# Editing a nanobody against a DUF503 domain-containing protein

The target was a DUF503 domain-containing protein from Gammaproteobacteria.

Target sequence: MHIAILTLMFSLPGCGSLKEKRQCMGGLHARFGNTPSVAVCESGGRDRHDASEWTFVIVGLSKREVESQCSQIEEKLERTVDARVMNVEREFV

Starting nanobody, numbered sequentially along the chain: EVQLVESGGGVVQPGGSLRLSCAASGFLSDFETVYWYRQAAGIERELIASIFKGGTALYVKSVKGRFTISRDNSENTMYLQMNSLRAEDTGLYYCATLLRTGGTYVEKLHWGQGTLVTVSS

Backbone model:
Amino acid sequence: MHIAILTLMFSLPGCGSLKEKRQCMGGLHARFGNTPSVAVCESGGRDRHDASEWTFVIVGLSKREVESQCSQIEEKLERTVDARVMNVEREFV
Amino acid sequence: EVQLVESGGGVVQPGGSLRLSCAASGFLSDFETVYWYRQAAGIERELIASIFKGGTALYVKSVKGRFTISRDNSENTMYLQMNSLRAEDTGLYYCATLLRTGGTYVEKLHWGQGTLVTVSS
């Protein structure tokens, strides 16, 4: 069993409220809520309207699988989230 | 250690074009995603384009349709073709990738020194 932890940091410079931020980031929960091998939460910036940190925990049967899932998640987020990606980190456990 | 070296920046008029290059000292094919970031004066460095190992390229709204990111694994080089340049495109451009750091397998963004692009009349 292999575990990956993927963290993305976002900036939302045009966002003026936590409600507006949730709209920009809300699709994130919905997109991964039905994926049993992936857990997701906002891990930082919860009280900020202009920034957000999100962490994904991915489990898989091989290192290659969890690496591929990290890339797929990042690609999907960059395509769909209405926010600027400021940083990306990965940890493999 | 992998090093990234950007080149191709310069001074151009609005509407002009530039092609930036990013040379990597390691094998570019070993990286899942390679990025271009830019930094204007007084602003945080921001992601503007990404290219994934499978060849998918993604762009932020402000550059989509004007910029094209590509990689050439045979030359160990990534490119950013910039067309229809505007004054707001002025800034320091960095290529970046995720590199392993520390005693655990942790990957964090690593940047080159940057190449300056100035768009002015």

All structures and outcomes described here were predicted computationally, and none was measured in an experiment.

1. The first step combined E32L, Y35L, T56I and K108P, and it ranked far worse than the starting design. In CDR1, the nanobody's Tyr35 had hydrogen-bonded to Glu74 on a target helix, while in CDR3 Lys108 had rested against target Glu89. Binder Glu32 and Thr56 had only grazed the surface. Leucine cannot replace the tyrosine's hydrogen bond, and proline may have distorted CDR3, but the variant could not be placed reliably and no edit could be blamed individually.

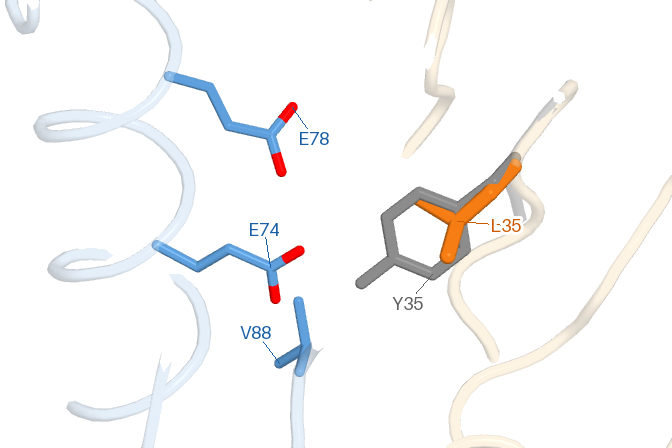
Y35L overlaid on the earlier design's pose, with the old side chain in gray, the new one in orange and target Glu74, Glu78 and Val88 in blue. Here and below, any dashes link polar atoms that lie close in one sampled model; some don't hold up in repeat predictions, and the text doesn't count them.

2. F52Y, in CDR2, ranked worse than the starting design. The binder's Phe52 had lain against target Glu74 and Glu75, and with tyrosine the binding mode became uncertain. A hydroxyl would seem a reasonable addition beside carboxylates, so the contacts did not explain this result.

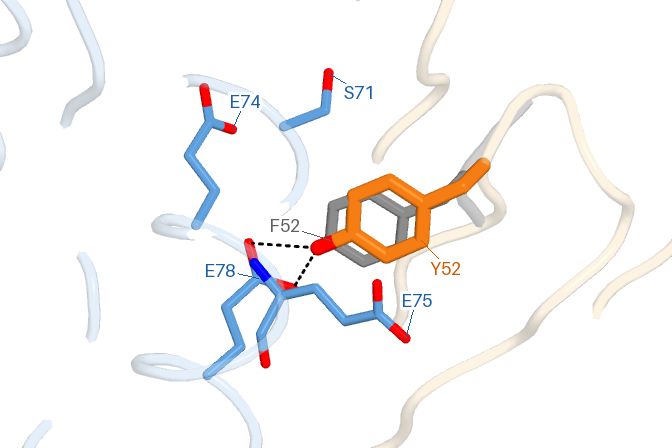
F52Y beside target Ser71, Glu74, Glu75 and Glu78.

3. With K108N alone, the design ranked far worse. Lysine had offered a long, positively charged side chain next to Glu89 on a target strand, and the asparagine variant gave no dependable model of the complex. The position probably needed that reach, that charge or both.

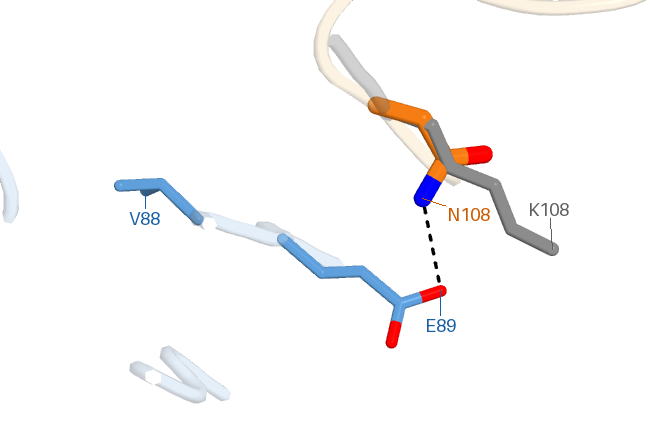
K108N with target Val88 and Glu89.

4. L58N ranked better and became the best design so far. In CDR2, Leu58 had leaned on Glu75, Glu78 and Arg79 of the target helix. Asparagine kept those contacts and added hydrogen bonds to Glu78 and the backbone of Glu75, suggesting that an amide suited this charged patch better than a hydrocarbon did. Elsewhere, binder Tyr35 and Leu109 both came into contact with target Val88.

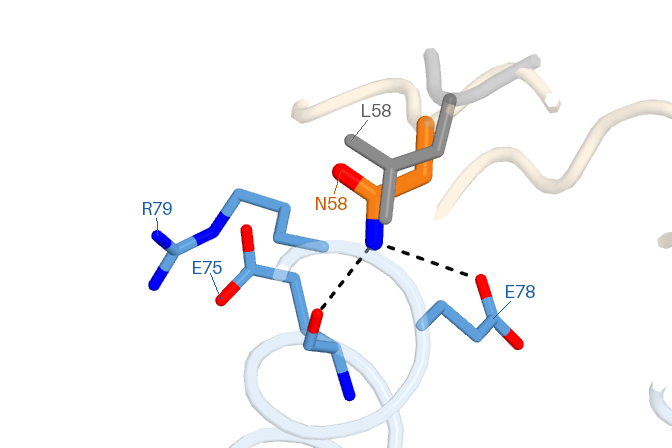
L58N against target Glu75, Glu78 and Arg79.

5. Y35D, made on the design that now carried Asn58, ranked far worse. Binder Tyr35 had spanned target Glu74 and Val88, hydrogen-bonding to the former. Aspartate would leave a gap and bring negative charge toward a glutamate, which may be why no convincing complex emerged.

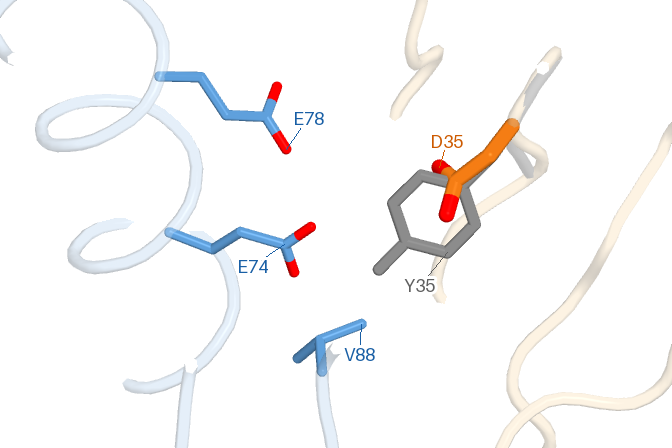
Y35D superimposed on the earlier design's pose, with target Glu74, Glu78 and Val88.

6. Together, T56H, L98I, E107Q and L109H ranked far worse than the best design so far. Binder Thr56 had touched target Glu75, and Glu107 had paired its backbone with that of target Arg90. Binder Leu98 had covered target Val88 and Arg90, and Leu109 had met target Asn87 and Val88. Reshaping one leucine and making the other polar could have spoiled the packing around Val88, although the variant's placement was too uncertain to tell.

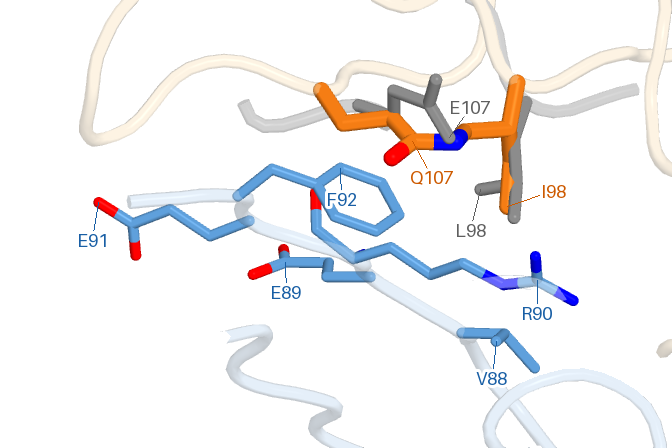
E107Q and L98I along target Val88, Glu89, Arg90, Glu91 and Phe92.

7. Y35N ranked far worse, and the nanobody again had no well-defined position on the target. Because asparagine is neutral, charge repulsion could not be the whole explanation at this site. More likely, a short side chain could not reach target Glu74 and Val88 as tyrosine had.

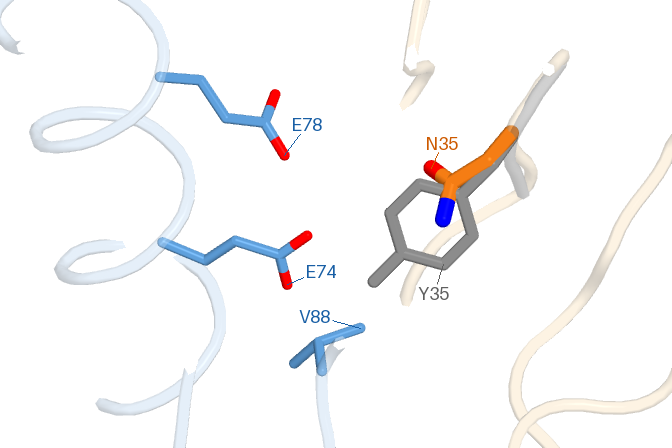
Y35N laid over the earlier design's pose, near target Glu74, Glu78 and Val88.

8. The CDR1 edit T33F ranked far worse. Binder Thr33 had only brushed target Ser71, so there was little contact to lose. The phenyl ring may have been too bulky for the space beside the helix, but there was no trustworthy pose in which to check that.

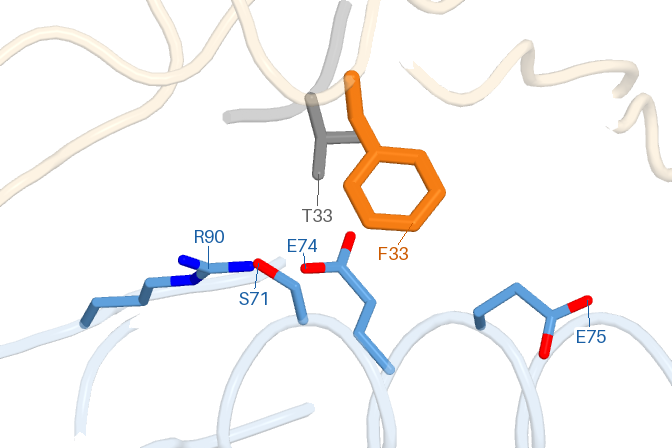
T33F with target Ser71, Glu74, Glu75 and Arg90.

9. S50H gave a design that ranked far worse. The small hydroxyl of Ser50, in CDR2, had hydrogen-bonded to target Glu78. Histidine can also donate a hydrogen bond, so its larger size was a plausible reason why the complex could no longer be modelled with confidence.

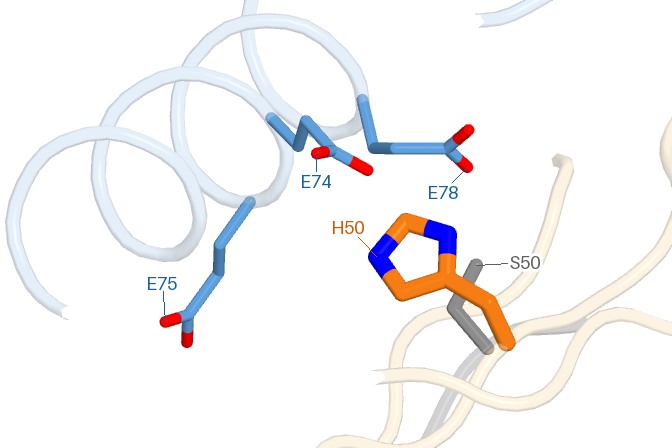
S50H near target Glu74, Glu75 and Glu78.

10. Y105N ranked better and was carried forward alongside Asn58. In CDR3, Tyr105 had lain against target Phe92 and shared a main-chain hydrogen bond with it. Asparagine gave up the ring contact, kept the main-chain bond and made a further hydrogen bond to the Phe92 backbone, while binder Glu32 gained one to target Ser71. Backbone pairing apparently mattered more here than aromatic packing.

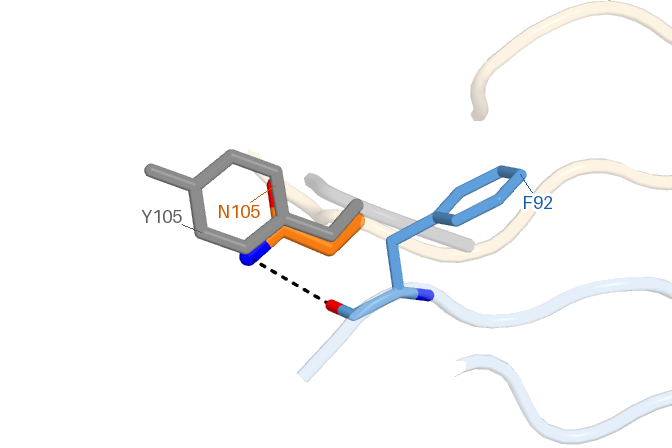
Y105N next to target Phe92.

11. The combination of T33V, F52Y, E107L and K108R ranked better, and all four edits entered the best design so far. Binder Tyr52 kept phenylalanine's contacts on the helix and added hydrogen bonds to target Glu74, Glu78 and the backbone of Glu75. Arg108 formed a salt bridge with target Glu89, which lysine had simply rested against. Leu107 lost the salt bridge that glutamate had by then made with target Arg90, but retained the backbone pairing and the contacts with Arg90 and Phe92. Binder Val33 remained peripheral. The new polar interactions were plausible contributors, though none was isolated. Since F52Y alone had ranked worse in step 2, any benefit from it presumably depended on other changes, perhaps the nearby Asn58.

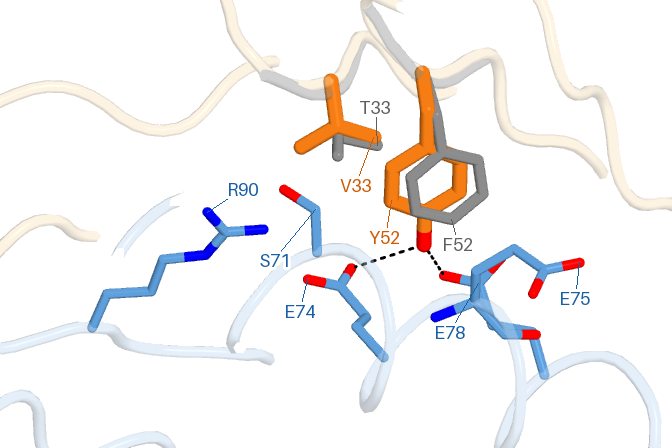
F52Y and T33V with target Ser71, Glu74, Glu75, Glu78 and Arg90.

12. V34L ranked about the same as the best design so far and was not kept. Neither valine nor leucine made a lasting contact with the target from this CDR1 position, consistent with a conservative swap having little effect.

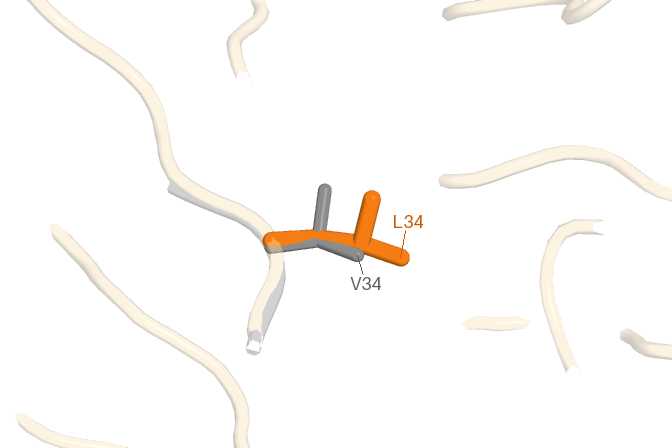
V34L, with no target residue near enough to be drawn.

13. V106I left the ranking essentially unchanged, so valine stayed. Both side chains sat against target Glu91, and the extra carbon of isoleucine seemed to add nothing useful.

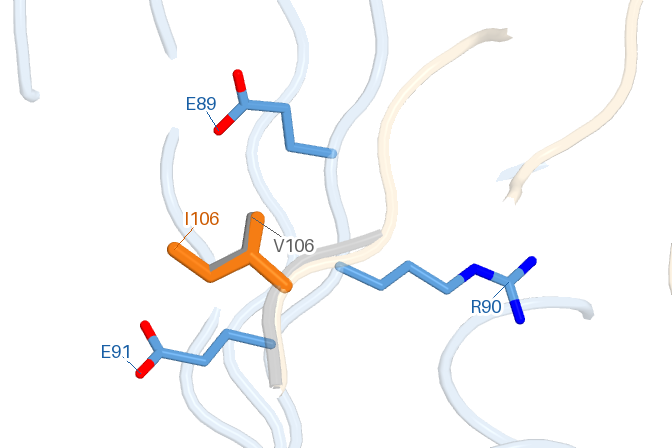
V106I alongside target Glu89, Arg90 and Glu91.

14. E32G, Y35W, V106G and R108S, applied together, ranked far worse. Tryptophan removed the hydroxyl that had bonded to target Glu74, and serine could not keep the salt bridge to target Glu89. The glycines stripped away side chains that had touched target Glu67 and Glu91, and may have loosened the loops. Any relief from separating binder Glu32 and the similarly charged Glu67 was evidently insufficient. With no reliable pose, the individual effects remained unresolved.

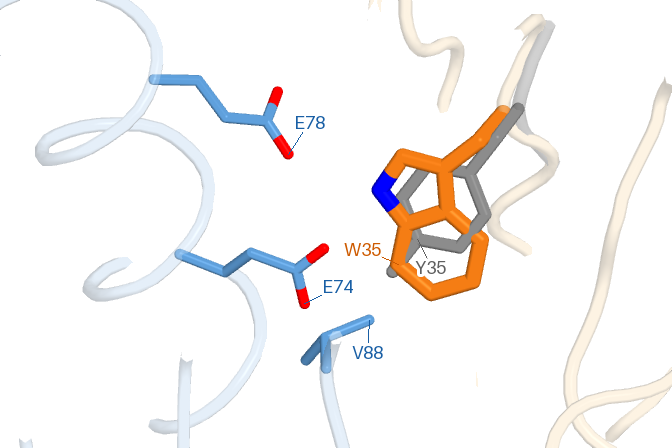
Y35W placed on the earlier design's pose, with target Glu74, Glu78 and Val88.

15. A variant carrying S50K, L98R, V106K and L107E ranked far worse. Binder Lys50 did form a salt bridge with target Glu78, in place of serine's hydrogen bond. However, Arg98 lost leucine's contact with target Val88 and put a positive charge beside target Arg90, and binder Tyr35 lost its hold on target Glu74. Lys106 still touched target Glu91, Glu107 kept the backbone pairing, and binder Tyr37 newly met target Met86. The disturbance around binder positions 35 and 98 probably outweighed the gains, a reminder that adding positive charge against a glutamate-rich surface need not help.

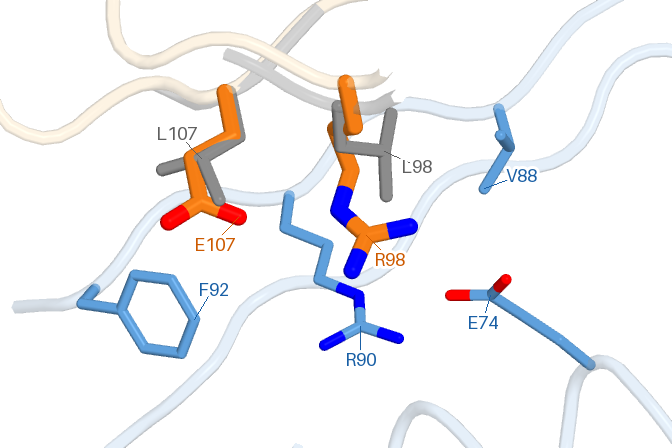
L107E and L98R with target Glu74, Val88, Arg90 and Phe92.

16. D30E ranked about level with the best design so far and was not adopted. The edit preserved the charge at a CDR1 position where neither residue engaged the target consistently.

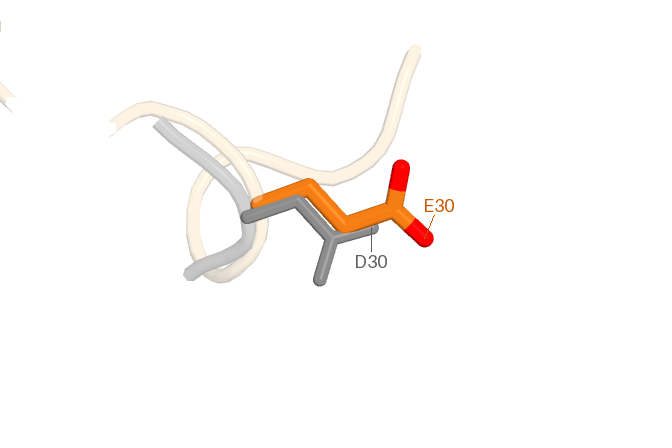
D30E, with no target residue within drawing distance.

17. Y52F, N58L, L99I and L107E ranked worse as a group and were dropped. Restoring binder Phe52 and Leu58 removed the hydrogen bonds from those positions to the helix, and Leu58 now reached only target Glu75. Glu107 still paired with the backbone of target Arg90 but lost leucine's packing against that residue, while binder position 99 had no stable contact either way. This fitted a role for the CDR2 hydrogen bonds without singling them out.

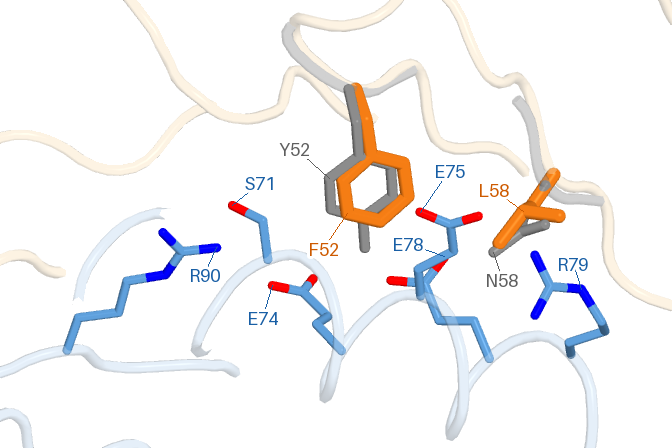
Y52F and N58L with target Ser71, Glu74, Glu75, Glu78, Arg79 and Arg90.

The best design overall came from step 11 and carried T33V, F52Y, L58N, Y105N, E107L and K108R. It ranked far better than the start, and its interface was predicted with confidence.

Final sequence: EVQLVESGGGVVQPGGSLRLSCAASGFLSDFEVVYWYRQAAGIERELIASIYKGGTANYVKSVKGRFTISRDNSENTMYLQMNSLRAEDTGLYYCATLLRTGGTNVLRLHWGQGTLVTVSS

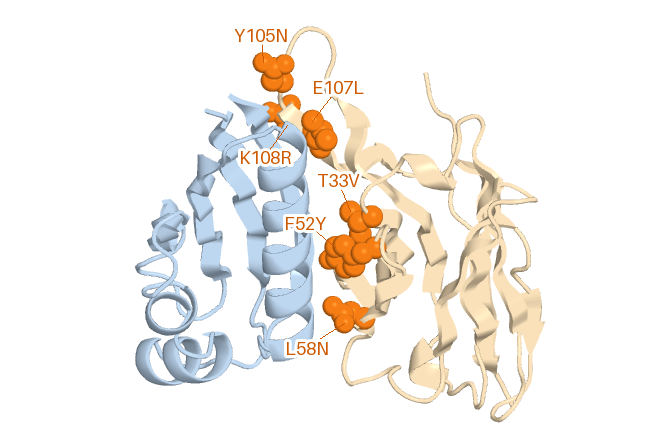
The whole final complex, with the target in pale blue, the nanobody in pale orange and the side chains that differ from the start as orange spheres.

On the target helix, the predictions favored neutral hydrogen-bond donors facing Glu74, Glu75 and Glu78. The binder supplied these as a long aromatic Tyr35, a small Ser50, the amide of Asn58 and, in the company of the other retained edits, Tyr52.

Along the target strand, they favored CDR3 backbone pairing from binder positions 105 and 107 to target Phe92 and Arg90, with no ring needed at 105. Binder Leu98 and Leu109 provided hydrophobic cover for target Val88, and a long, positive side chain at 108 suited target Glu89. The framework also contributed, with Glu44 on target Met86, Glu46 salt-bridged to target Arg84 and Leu47 against target Glu78 and Val85, although no step tested those positions.

The predictions argued against replacing binder Tyr35, putting bulky residues at 33 or 50, or using a short, neutral residue at 108. More tentatively, they disfavored positive charge at 98, beside target Arg90. Conservative edits at binder positions 30, 34 and 106 made little difference.